# Shaping a nanobody against the toxin RelE

A phenylalanine, flanked by a glutamate and a tyrosine, lies in a loop of the addiction module toxin RelE from Collinsella. This protein, possibly represented here by just one domain, was the target for a nanobody (VHH).

Target sequence: MACEVLLSDTARHQRDAIILFLTEDARATQRASAFIDELDEVIARLAAYPEFYPLARDEKLARNGYRKANVAGYIVLHRHVDNRVYITNIFHERQDYARLV

Starting nanobody: QVQLVESGGGLVQAGGSLRLSCAASGRTFKIRIVGWFRQAPGKEREFVAVVEFIDDDTDYAHSVKGRFTISRDNAKNTVYLQMNSLKPEDTAVYYCAVDHGYRRSRDLLYWGQGTQVTVSS

In silico complex, binder last:
Amino acid sequence: MACEVLLSDTARHQRDAIILFLTEDARATQRASAFIDELDEVIARLAAYPEFYPLARDEKLARNGYRKANVAGYIVLHRHVDNRVYITNIFHERQDYARLV
Amino acid sequence: QVQLVESGGGLVQAGGSLRLSCAASGRTFKIRIVGWFRQAPGKEREFVAVVEFIDDDTDYAHSVKGRFTISRDNAKNTVYLQMNSLKPEDTAVYYCAVDHGYRRSRDLLYWGQGTQVTVSS
């Protein structure tokens, strides 16, 4: 059975901010489209295979069940809990996101 | 079309080792992640190991951690599963799967045909 995938309010804001940056500030409309498409692919894959992506490298995050998927240079942090996948954050791959969670 | 070919399976005694290969071929694909899964008769397919290509992050099922190692050859589209300290419980058909799906496909992962691993007592 497919798992429900939910974005936190924080993750929705981060997604929207990334799209805005790519379209407005970087004038990279094709990169924005790729980000949207790749994020949608990850969401669909998580619904079918909720633990497919590796645990985060940070030991504290990994112990708390945080996994990461790479989307167009961004890291999609998520957790598989109670037959649902929660996407909690979306960070740039060069951020020190372990300190921000 | 993307084609995945698993190889390296066979019969091995408990405590032995095998190395499985997953070779990807076909026209234009962008592999980001490769997983190994296995299915024993009468059981559901279960996750074994995964490698993320962008940063080589790996993860393993608890039942194989410390015994199995996933790796890849950067010069080829090939992923390996080194299986050490094999147990009879590891007997299964082993499949590789890649995330190289077009959004119109109902298949979210592309699967190989599998390779049989049999571990005798």
């Amino acid at each position: 059975m497919a798992c429900e995938v939910l974005l936190s309010d924080t993750a929705r804001h981060q997604r929207d901010a990334i799209i805005l940056f790519l379209t407005e500030d970087a004038r990279a409309t094709q990169r924005a489209s790729a980000f949207i498409d790749e994020l949608d692919e990850v969401i669909a894959r998580l619904a079918a295979y909720p633990e497919f992506y590796p645990l985060a490298r940070d030991e504290k995050l990994a112990r708390n069940g945080y996994r990461k998927a790479n989307v167009a240079g961004y890291i999609v942090l998520h957790r598989h809990v109670d037959n649902r996948v929660y996407i909690t954050n979306i960070f740039h791959e060069r951020q020190d996101y372990a300190r921000l969670v | 079309q993307v084609q995945l070919v698993e190889s390296g399976g066979g019969l091995v005694q408990a405590g032995g080792s095998l190395r499985l290969s997953c070779a990807a071929s076909g026209r234009t694909f962008k592999i980001r992640i490769v997983g190994w899964f296995r299915q024993a008769p009468g059981k559901e397919r279960e996750f074994v190991a995964v490698v993320e290509f962008i940063d080589d992050d790996t993860d393993y099922a608890h039942s194989v951690k410390g015994r199995f190692t996933i790796s890849r050859d950067n010069a080829k589209n090939t992923v390996y599963l080194q299986m050490n300290s094999l147990k009879p419980e590891d007997t299964a058909v082993y499949y590789c799967a890649v995330d190289h799906g077009y959004r119109r496909s109902r298949d979210l992962l592309y699967w190989g045909q599998g390779t049989q691993v049999t571990v005798s007592s």

No binder described here was made or assayed; all structures and binding effects were computed. Residues were numbered sequentially along each chain, without an antibody numbering scheme. Each trial altered the working design, meaning the best binder so far. Initially this was the starting nanobody, which could not be placed reliably on the target.

## Trial 1: V50E

The binder's V50, in CDR2, had no established contacts and was replaced by glutamate. Bearing the V50E substitution, the binder was predicted to bind less strongly. A charge had replaced a small hydrophobic group, but the binding mode remained uncertain and offered no explanation.

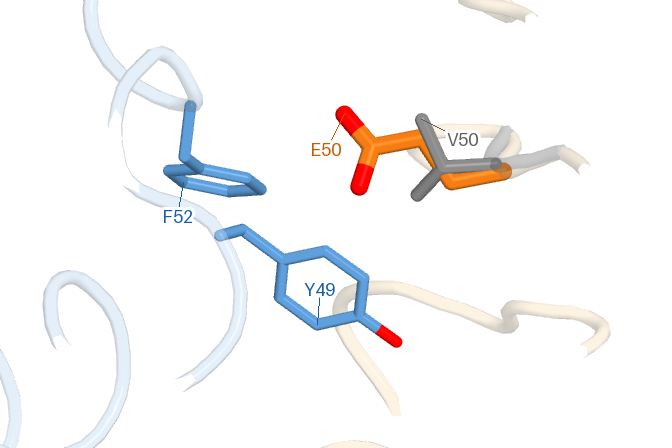
V50E near target Y49 and F52, with the old binder overlaid on the new pose; in the close-ups, the old side chain is gray, the new one orange and the target's residues blue. The close-ups each come from a single predicted structure, whose polar contacts are dashed; the text counts only contacts that most of the models share.

## Trial 2: D55T/D99Q

Two binder aspartates without known partners, D55 in CDR2 and D99 in CDR3, became neutral polar residues. Predicted binding deteriorated relative to the working design. No dependable pose emerged, and the two effects could not be separated.

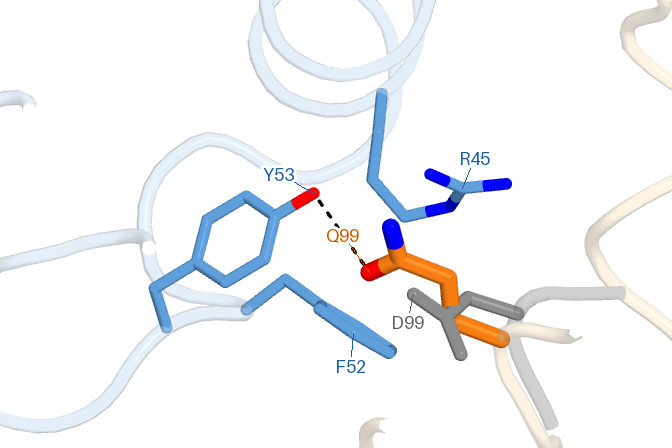
D99Q with target R45, F52 and Y53.

## Trial 3: E52W/R103N

The binder's E52 (CDR2) became tryptophan and R103 (CDR3) became asparagine; neither had defined contacts. With both substitutions, the complex was expected to be less stable. The binder still lacked a convincing position, leaving the cause unknown.

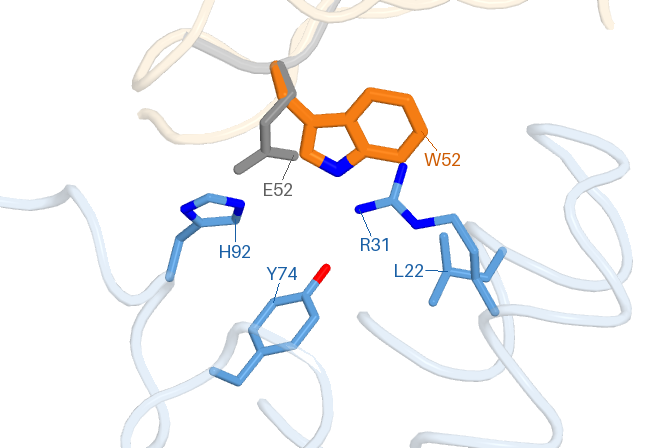
E52W near target L22, R31, Y74 and H92, with the old binder overlaid on the new pose.

## Trial 4: G35Y/D57N

The binder's G35 (CDR1) gained an aromatic ring and D57 (CDR2) lost its charge, both at positions with no assigned partners. Bearing G35Y/D57N, the binder was predicted to bind more weakly. Its placement stayed unresolved, and neither substitution could be blamed individually.

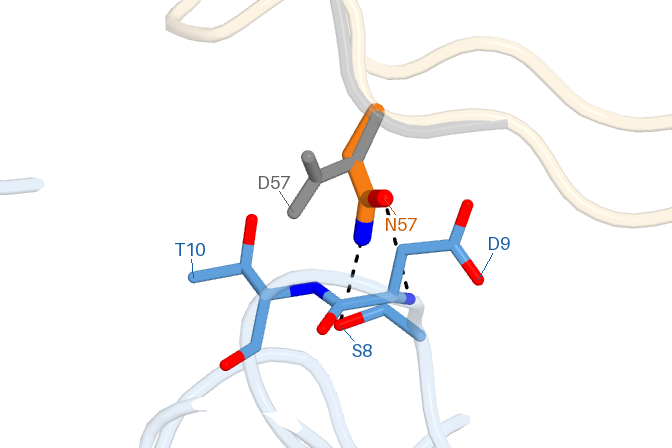
D57N near target S8, D9 and T10, with the old binder overlaid on the new pose.

## Trial 5: L109I

The binder's L109, in CDR3 and without reliable contacts, was exchanged for its isomer isoleucine. Computed binding declined. The side chain now branched closer to the backbone, but no trustworthy interface showed whether that mattered.

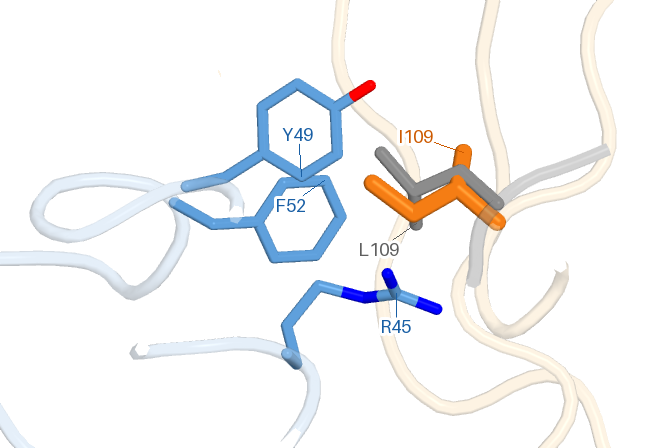
L109I with target R45, Y49 and F52.

## Trial 6: E52I/R103L

The binder's E52 and R103, still without defined partners, were replaced by aliphatic residues. The resulting complex was expected to be less stable. As in trial 3, removing these two charges yielded no credible pose to interpret.

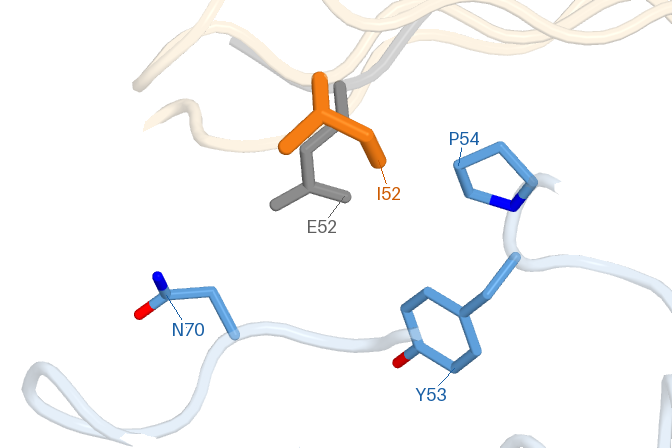
E52I with target Y53, P54 and N70.

## Trial 7: I33W

The binder's I33, in CDR1, had no established contacts and was enlarged to tryptophan. Bearing I33W, the binder was predicted to bind less strongly. The large ring did not settle it on the target, so contacts gave no reason.

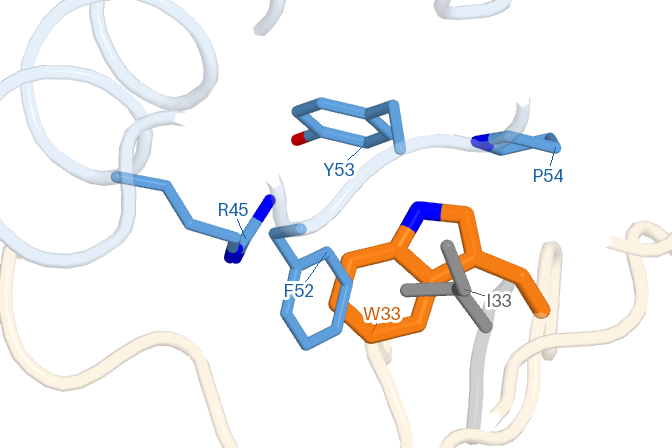
I33W with target R45, F52, Y53 and P54.

## Trial 8: D59W

The binder's D59, in CDR2 and without a known partner, also was tested as tryptophan. Modelled binding deteriorated, and the pose remained too uncertain to say why. The starting nanobody was still the working design.

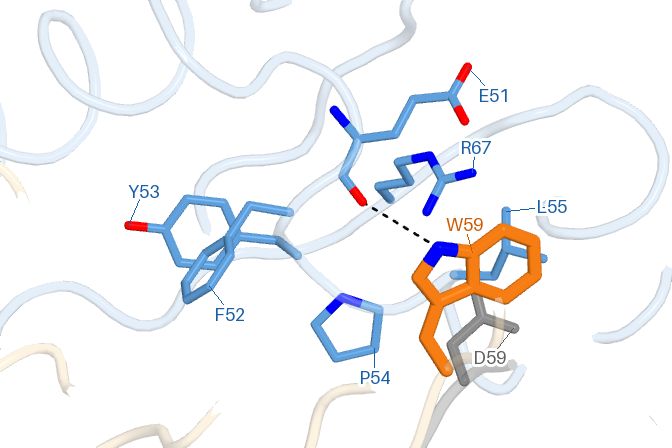
D59W with target E51 through L55 and R67.

## Trial 9: I33Y

The binder's I33, its contacts still undefined, became tyrosine. With this substitution, the complex was expected to be far more stable, and I33Y entered the working design.

The binder now had a well-defined pose. Its Y33 packed against the target loop at F52, Y53 and P54 and hydrogen-bonded to the backbone of target N70, in a strand. Since tryptophan had not helped, aromatic bulk alone was apparently insufficient. Tyrosine probably combined a ring of suitable size with a hydroxyl placed to reach the backbone.

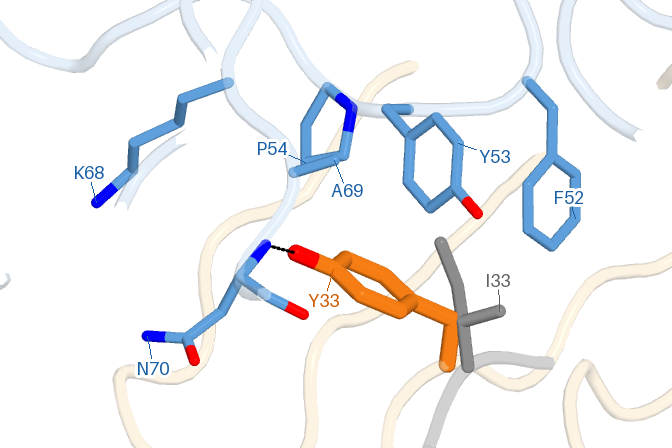
I33Y with target F52, Y53, P54, K68, A69 and N70.

## Trial 10: L109T

The binder's L109, which now rested against target R45, Y49 and F52, became threonine. Bearing L109T, the binder was predicted to bind much less strongly, so leucine stayed.

The reliable pose was lost. Two aromatic rings and the aliphatic stem of an arginine offer a largely nonpolar surface, which the shorter, more polar threonine probably covered poorly.

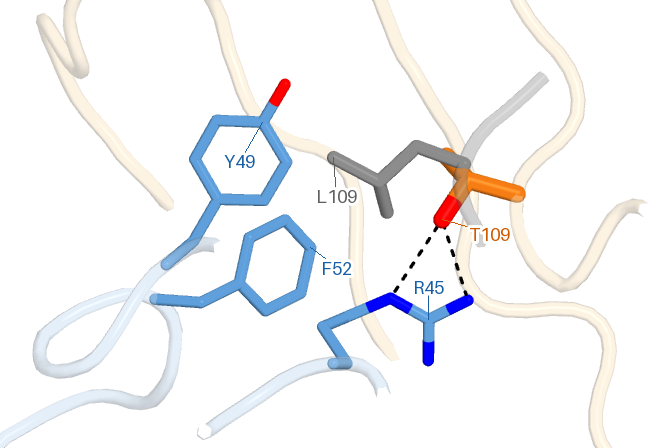
L109T with target R45, Y49 and F52.

## Trial 11: D56G/Y102G

Two binder residues became glycine: D56 (CDR2), which only grazed target R57, and Y102 (CDR3), which had no persistent target contact. Predicted binding improved, and both substitutions were carried forward.

The binder's G56 likewise only brushed target R57, and G102 made no lasting contact, so the contacts did not explain the gain. Glycine permits unusual backbone angles and might have relaxed either loop, but neither substitution was tested alone.

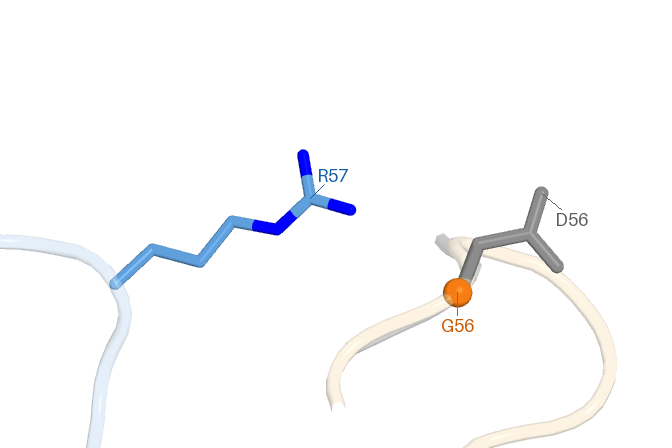
D56G with target R57.

## Trial 12: V50Y/L108Q

The binder's V50, packed against target F52 and P54, became tyrosine. Its L108 (CDR3), which lay against target A44 and Y49 and hydrogen-bonded through its backbone to target R45, became glutamine. The complex was expected to be far less stable, and the pair was discarded.

The binder could no longer be placed with confidence. Tyrosine may have crowded a space suited to valine, or glutamine may have weakened nonpolar packing; either could have accounted for the loss.

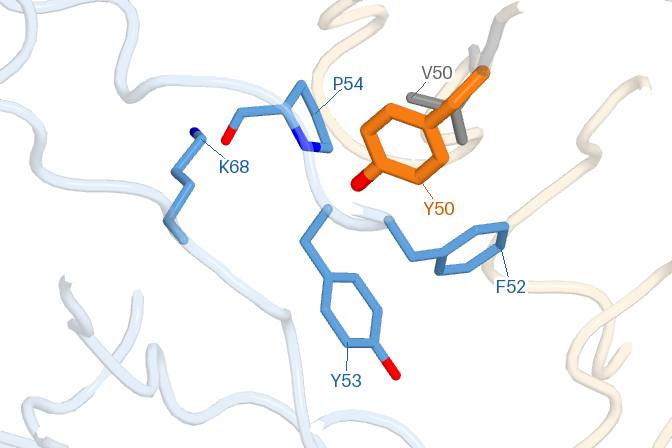
V50Y near target F52, Y53, P54 and K68, with the variant overlaid on the earlier design's pose.

## Trial 13: L109F

The binder's L109, still against target R45, Y49 and F52, became phenylalanine. Bearing L109F, the binder was predicted to bind more strongly, and this became the working design.

The new ring touched the same residues, suggesting a better fit to an existing patch. A broad, flat side chain could cover the target's aromatic rings and arginine more fully. That reading also suited the results with threonine and isoleucine, both smaller and branched near the backbone, although isoleucine was tested before a reliable pose existed.

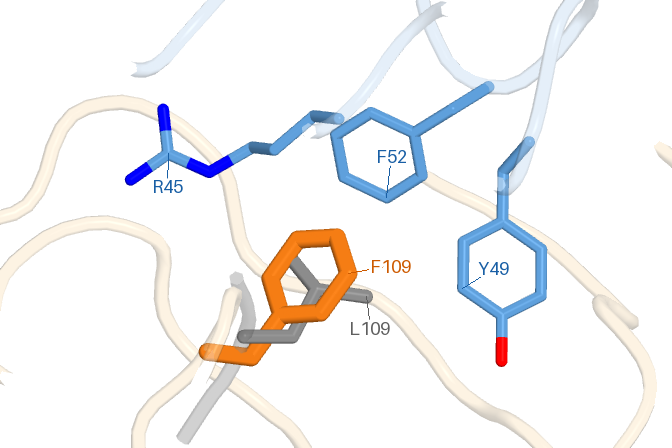
L109F with target R45, Y49 and F52.

## Trial 14: G56K/D59R

The binder's G56, in marginal contact with target R57, became lysine, and its D59 became arginine. That aspartate had packed on target P54, hydrogen-bonded to the backbone of target L55 and formed a salt bridge with target R67. Computed binding deteriorated sharply, and the working design was unchanged.

The binder's K56 hardly touched target R57. Its R59 packed against target E51 and F52 and hydrogen-bonded to their backbones, but sat close to the positive R67. Trading a salt bridge for repulsion was a plausible cause, though losing the glycine could also have contributed.

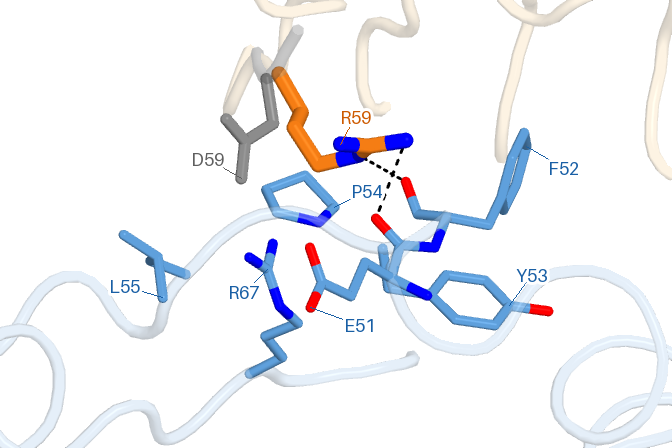
D59R with target E51 through L55 and R67.

## Trial 15: I54S/D57N

The binder's I54 (CDR2), without steady target contact, became serine. Its D57, which packed on target P54 and R57 and formed salt bridges with target R57 and K68, became asparagine. The complex was expected to be more stable, and both substitutions were kept.

The binder's S54 still had no regular partner. Its N57 gave up the salt bridges but stayed against target R57 and hydrogen-bonded to the backbone of target L55. Elsewhere, binder Y33 gained a hydrogen bond to the target K68 backbone, and binder L108 lost contact with target Y49. Binder R32 gave up packing and a hydrogen bond at target N70 and formed a salt bridge with target E38, while approaching the like-charged target R45.

A small resettling of the interface may therefore have outweighed the lost salt bridges. Neither substitution could take sole credit, since D57N had otherwise appeared only alongside G35Y, in a weaker-ranked design with no reliable pose.

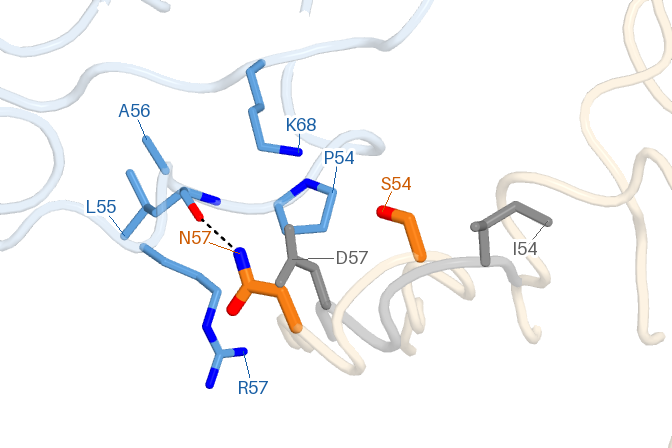
D57N and I54S with target P54, L55, A56, R57 and K68.

## Trial 16: R32K

The binder's R32 (CDR1) formed a salt bridge with target E38, hydrogen-bonded to the target N70 backbone and lay near target R45; it was replaced by lysine. Bearing R32K, the binder was predicted to bind with about the same strength, and arginine was retained.

Lysine preserved the salt bridge and the hydrogen bond, without the close approach to target R45. Either long, positive side chain apparently met the needs of this position.

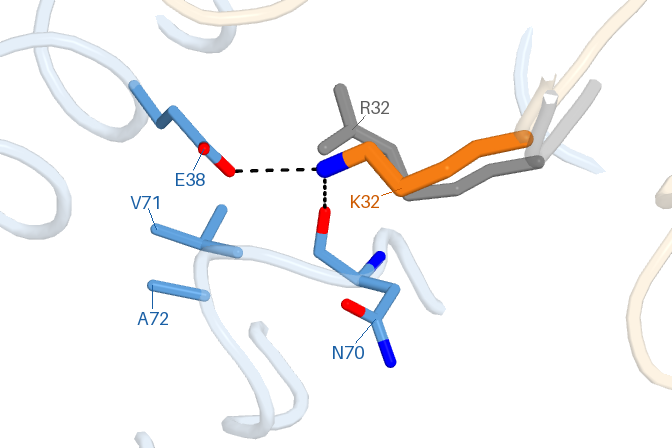
R32K with target E38, N70, V71 and A72.

## The resulting design and the target's preferences

The best design overall came from trial 15 and carried I33Y/I54S/D56G/D57N/Y102G/L109F. It had a confidently modelled interface and was predicted to bind far better than the starting nanobody.

Final nanobody: QVQLVESGGGLVQAGGSLRLSCAASGRTFKIRYVGWFRQAPGKEREFVAVVEFSDGNTDYAHSVKGRFTISRDNAKNTVYLQMNSLKPEDTAVYYCAVDHGGRRSRDLFYWGQGTQVTVSS

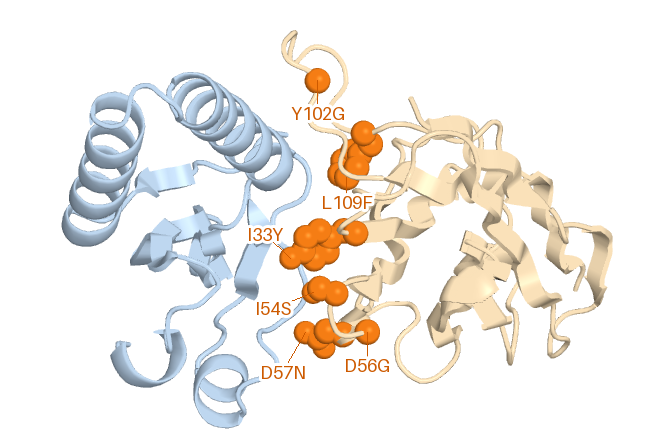
The whole final complex, with the target in pale blue, the binder in pale orange and the side chains that differ from the start as orange spheres.

The predictions favored a binder that surrounded the target's F52 with aromatic and aliphatic side chains. Tyrosine at binder position 33 was the clearest requirement, packing on the target loop while hydrogen-bonding to the neighboring strand. Phenylalanine was preferred at binder position 109, against target R45, Y49 and F52. Binder V50 and framework residues F37 and F47 added to this core, while L108 covered the target helix at A44 and R45.

Around the core, the models favored complementary charges and backbone hydrogen bonds. Binder position 32 accepted arginine or lysine opposite target E38, and the acidic binder residues E52 and D59 paired with target K68 and R67, respectively. Binder D99 hydrogen-bonded to target Y53, and neutral N57 to the target L55 backbone. Small residues at binder positions 54, 56 and 102 accompanied predicted gains, though only in paired substitutions.

The predictions argued against tryptophan at binder position 33 and a short polar residue at 109. With less certainty, because each came from a pair, they also disfavored a bulky ring at binder position 50, a polar side chain at 108, and positive charges at 56 and 59, facing the target's arginines.